Biochemist: The target is subunit F of a bacterial V-type ATP synthase, and the binder is an 87-residue minibinder.

Target sequence: MYNIAMIGNRDSIIGFKLLGISIFPVSKKEETIEILNKIVKEKYAAVFITEEIAIQIFEKIEELQKNSLLSFTIIPNKFEKKNLGLKILEKNIEKAIGTDILFRKEEE

Starting design: SYKDQVNAVLLSIRLLAKGARVEKDIAASSGDSKEAEEAKEQLQYLIQVAGLIIVNLYNKILESGIDVEENMKRLAEVVKEAAEEIS

How does the binder sit?

Structural biologist: Mainly on two helices. On helix 1, L11, S12 and L16 meet target I4, F48 and F16, respectively. Helix 2 runs along target S71 to K78, with Y45 reaching across to target F16. These structures and all effects on binding are a model's presumably reasonable guesses, not measurements.

Biochemist: What does I53V+N56Q do?

Structural biologist: Both sit on helix 2, I53 against target F48 and N56 against target T73. Predicted affinity is far lower, so the start remains the working design. No reliable pose emerges to show whether the shorter branch, the longer amide or their combination is responsible.

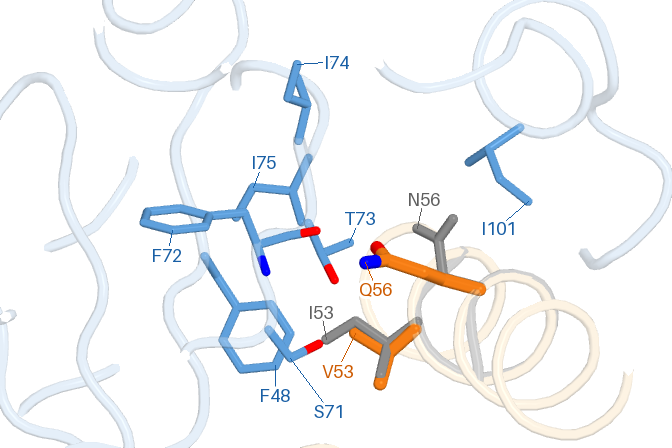
I53V+N56Q is overlaid on the earlier pose near target F48 and T73, with old side chains gray, new ones orange and target residues blue. Throughout, dashed lines are the polar contacts of just the one model drawn; the description keeps to bonds found in a majority of the models.

Biochemist: And S12W?

Structural biologist: Binder S12 lies against target F48, a strand residue. This candidate is predicted to bind far worse and cannot be placed confidently. An indole probably needs much more room than the serine's site offers.

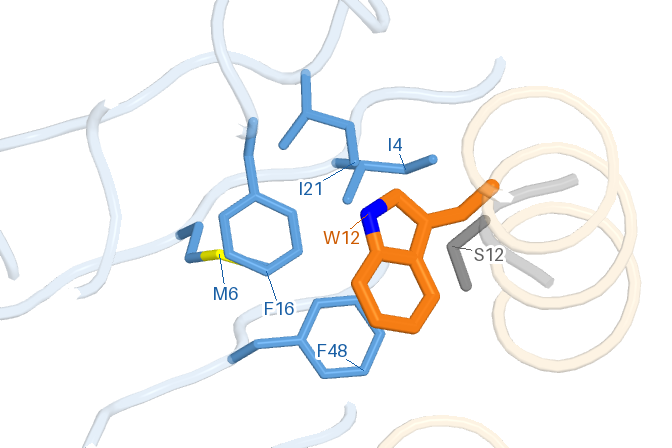
S12W is overlaid on the earlier pose near target I4, M6 and F48.

Biochemist: What about Y45W+L52K?

Structural biologist: Y45 contacts target S12, F16 and the P76 to K78 loop, hydrogen bonding to the backbone of target P76. L52 rests on target I75. The pair is expected to hurt greatly, leaving the pose uncertain. Losing the tyrosine hydroxyl or putting charge on a nonpolar surface could each contribute.

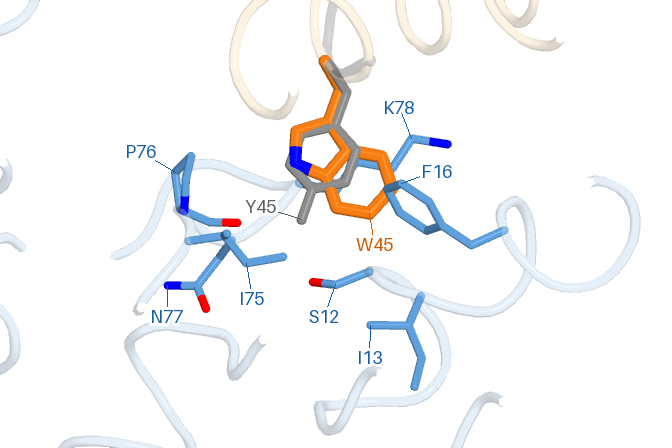
Y45W is overlaid on the earlier pose near target F16 and P76 to K78.

Biochemist: How does L11S fare?

Structural biologist: L11 covers target I4. With serine, predicted affinity is much lower and there is no dependable pose. A small polar side chain presumably cannot replace leucine's hydrophobic contact with that strand.

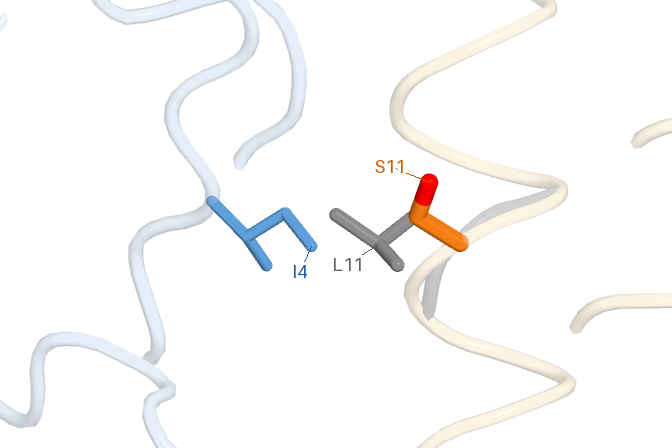
L11S is overlaid on the earlier pose beside target I4.

Biochemist: What happens with I47K?

Structural biologist: I47, on helix 2, has no consistent target partner. The edit is expected to help and enters the working design. Lysine only grazes target L102 and F103, while binder A83 on helix 3 gains contact with target I101. Lysine may suit a partly exposed edge, though such light contacts explain little.

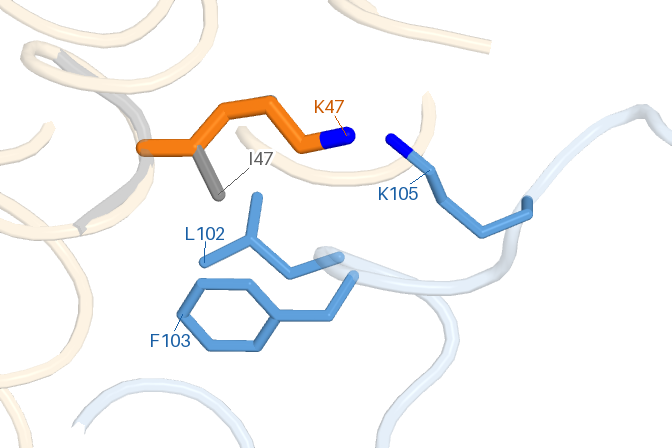
I47K is shown near target L102, F103 and K105, with the old binder overlaid on the new pose.

Biochemist: And N56H+A82D?

Structural biologist: N56 lies on target T73, and A82, on helix 3, brushes target L102. The candidate is predicted to bind far worse, with no trustworthy pose. The rigid imidazole might fit the strand poorly, or aspartate might bring charge too near the target's leucine.

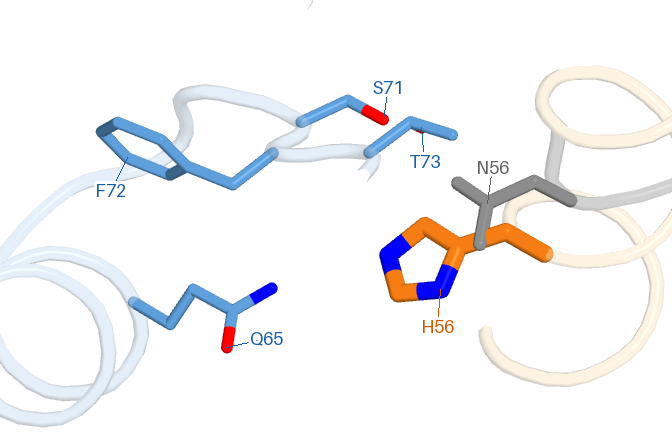
N56H is shown with target S71, F72 and T73.

Biochemist: What does Q48E+I53A do?

Structural biologist: On helix 2, Q48 touches target P76 and L86, and I53 touches target F48. Predicted affinity is higher, so both edits are kept. E48 retains target P76, and A53 still reaches target F48. Binder Q5 switches its hydrogen bond from the backbone of target L69 to that of S68, binder A8 gains target N3, and binder K60 loses its hydrogen bonds. Alanine may let the helices settle differently, but neither edit is isolated.

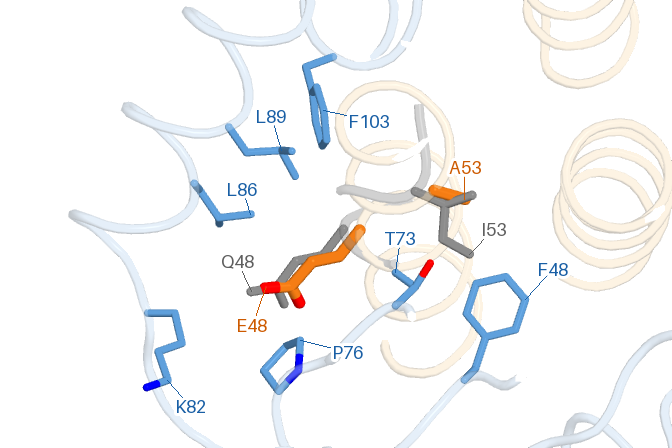
Q48E+I53A is shown with target F48, P76 and L86.

Biochemist: How about V6I+K47I+L52A+K60M?

Structural biologist: V6 has no regular partner, K47 now hydrogen bonds to the backbone of target L102, L52 contacts target I75 and L89, and K60 skims target S71. Predicted affinity is about the same, and the working design stands. The pose shifts: I47 loses the hydrogen bond, A52 makes only faint contact, and M60 settles on target S71. Gains and losses may cancel.

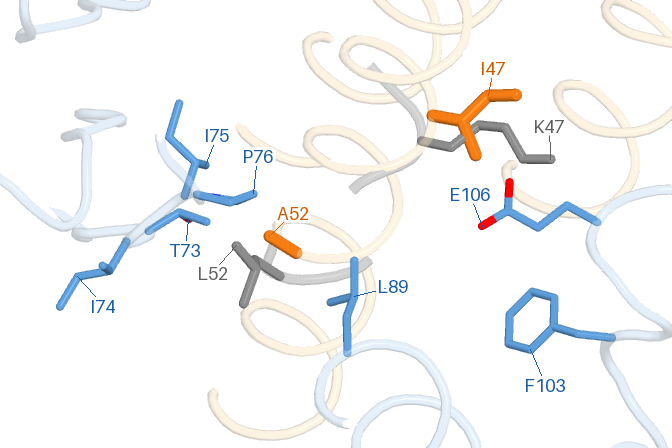
K47I and L52A are shown with target I75, L89 and E106.

Biochemist: And V9L+L16F+E41V+K60M?

Structural biologist: L16 rests on target F16. The others make glancing contacts: V9 with target A46 and S71, E41 with target F79, and K60 with target S71. This candidate is predicted to bind better and becomes the working design. L9 reaches target A46 and F48, binder F16 nestles among target M6, F16, I21 and F48, and binder L15 gains target I21. V41 and M60 remain marginal, so fuller hydrophobic packing by helix 1 is a plausible reason, though the edits come together.

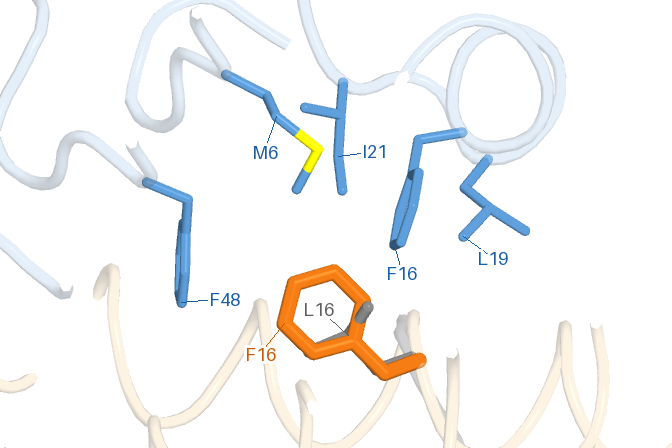
L16F is shown with target M6, F16, I21 and F48.

Biochemist: What about S12T?

Structural biologist: Binder S12 still sits on target F48. The edit is expected to hurt and is not kept. Threonine holds that contact, but binder L15 loses target I21 as binder F16 gains target L19. Even an added methyl seems to disturb neighboring packing, consistent with tryptophan's larger penalty.

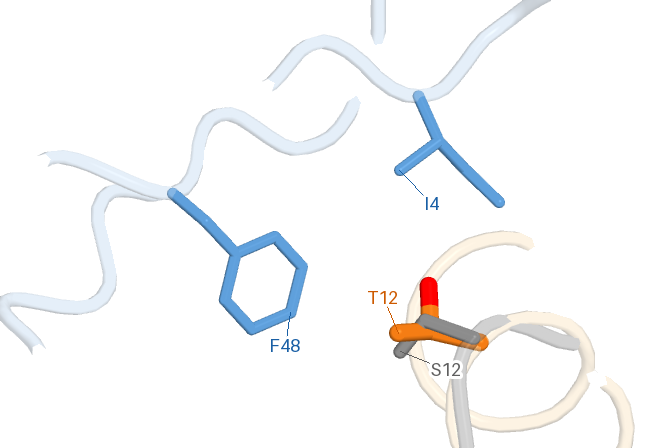
S12T is shown with target I4 and F48.

Biochemist: And N56Q alone?

Structural biologist: N56 hydrogen bonds to target T73 and the backbone of target F72. Predicted affinity is essentially unchanged, so asparagine stays. Glutamine keeps the backbone bond, lies against target T73 and bonds to target S71. Either amide apparently serves. That casts suspicion on I53V in the earlier pair, although the surrounding design differs.

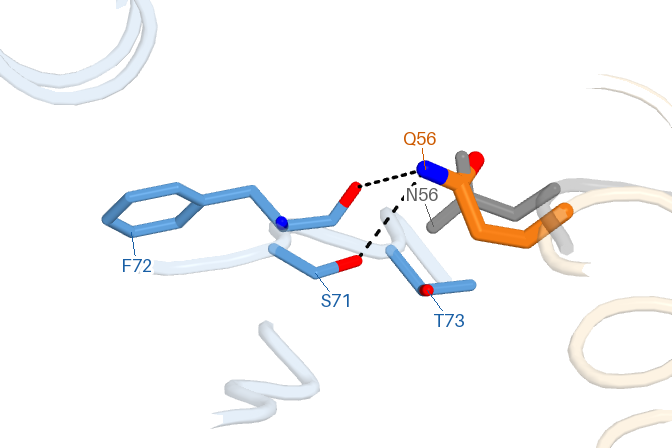
N56Q is shown with target S71, F72 and T73.

Biochemist: How does S12T+Y45L+E48Q+L52Q fare?

Structural biologist: Binder S12 meets target F48, Y45 spans target F16 and the P76 loop, E48 touches target P76, and L52 covers target I75 and L89. Predicted affinity is far lower, without a credible pose. S12T is unfavorable alone, and removing the tyrosine while making position 52 polar probably adds to the cost.

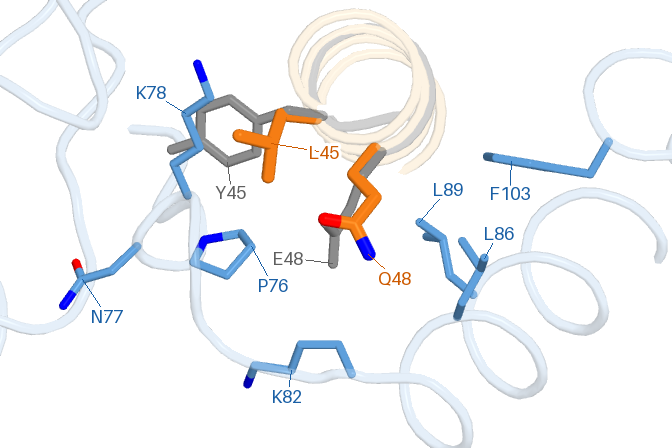
Y45L and E48Q are overlaid on the earlier pose near target P76, K78 and L86.

Biochemist: What of Y45T+G51M+M60Q+K80I?

Structural biologist: Y45 holds that same loop, G51 lightly touches target L89, I93, L102 and F103, M60 grazes target S71, and K80 has no steady partner. Together the edits are expected to hurt badly. T45 keeps only target F16, and binder Q42 loses its bond to target K78. M51, Q60 and I80 engage target E90, S71 and I101, respectively, but these gains seemingly cannot replace the grip on the loop.

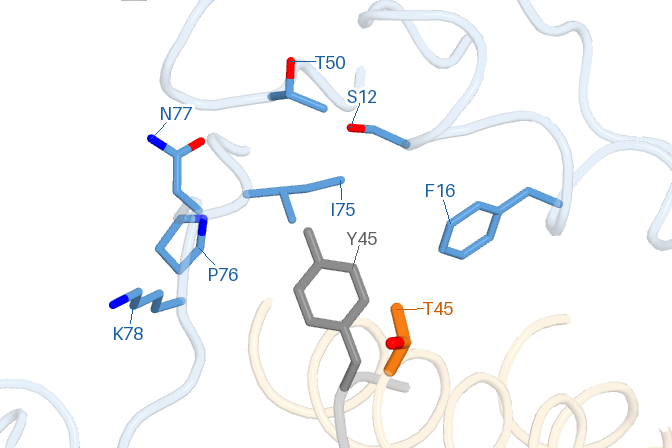
Y45T is shown with target S12, F16 and P76 to K78.

Biochemist: And Q5N+L52A?

Structural biologist: Q5, on helix 1, touches target A45 and S71 and bonds to the backbone of target S68, while L52 contacts target I75 and L89. The candidate is predicted to bind about equally well and is not adopted. N5 bonds to the backbone of target L69, A52 retains target I75, and binder V55 picks up target L89, perhaps compensating for the missing leucine.

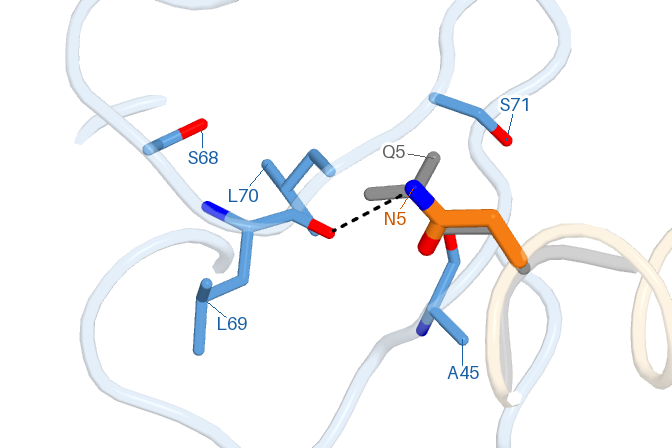
Q5N is shown with target A45, S68, L69 and S71.

Biochemist: What does Q42E+E48Q+L52A+A53V do?

Structural biologist: Along helix 2, Q42 bonds to target K78, E48 meets target P76, L52 meets target I75 and L89, and A53 meets target F48. Predicted affinity is lower. E42 forms a salt bridge with target K78 and Q48 moves to target L86 and F103, but A52 hardly makes contact, binder V49 loses target F48, and N56 loses its backbone bond. Valine may hold the helix slightly away, though its effect cannot be separated.

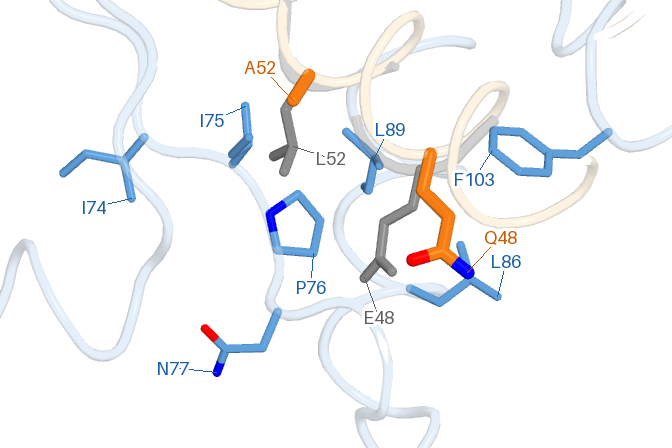
E48Q and L52A are shown with target I75, P76, L86 and F103.

Biochemist: How about A8V+G19R+Q42Y+E48W?

Structural biologist: A8 sits on target N3 and A45, G19 brushes target L19, Q42 bonds to target K78, and E48 touches target P76. This candidate is predicted to bind much worse. V8 reaches target Y2, I4 and A46, R19 bonds to the backbone of target G15, and W48 spreads onto target N83, L86 and L89. However, the bond to target K78 disappears, Y45 loses target S12, and V49 loses target F48. The added bulk may displace more useful contacts.

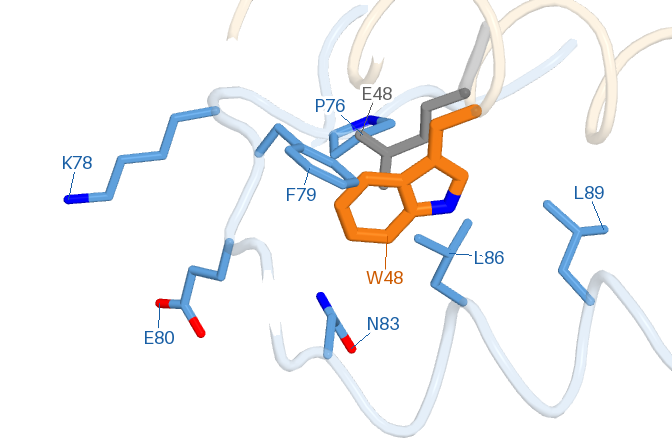
E48W is shown with target P76, N83, L86 and L89.

Biochemist: Which design ranks highest overall?

Structural biologist: The one carrying V9L+L16F+E41V+I47K+Q48E+I53A+K60M. It has a confidently modelled interface and is predicted to bind far better than the start.

Its sequence: SYKDQVNALLLSIRLFAKGARVEKDIAASSGDSKEAEEAKVQLQYLKEVAGLAIVNLYNMILESGIDVEENMKRLAEVVKEAAEEIS

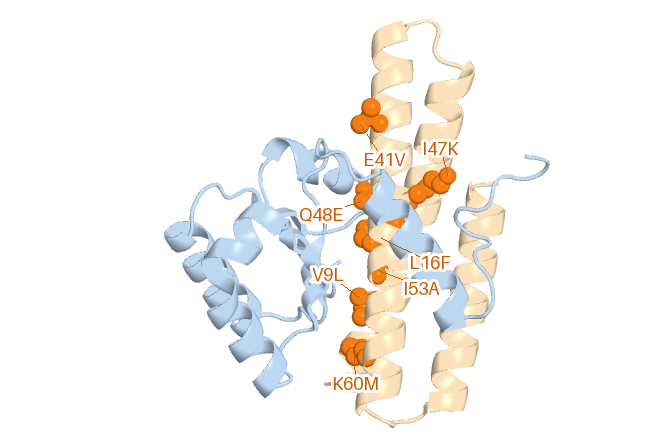
The whole final complex shows the target in pale blue, the binder in pale orange and side chains that differ from the start as orange spheres.

Biochemist: So what does this target want from a binder?

Structural biologist: The predictions favor hydrophobic coverage of target I4, M6, F16, I21 and F48, supplied by binder L9, L11, L15 and F16. Beside target F48, they favor a small serine at binder position 12 and, less certainly, alanine at 53. They also favor tyrosine at 45 against the target's P76 loop: every candidate replacing it has much lower predicted affinity, though each carries other edits. Either amide at 56 can hydrogen bond to the target strand, and lysine is preferred to isoleucine at 47.

Position 52 accepts leucine, and alanine in some combinations, while lysine and glutamine there appear only in poorly ranked candidates. The predictions argue against enlarging position 12, putting serine at 11, or adding peripheral bulk at the expense of the central packing and loop contacts.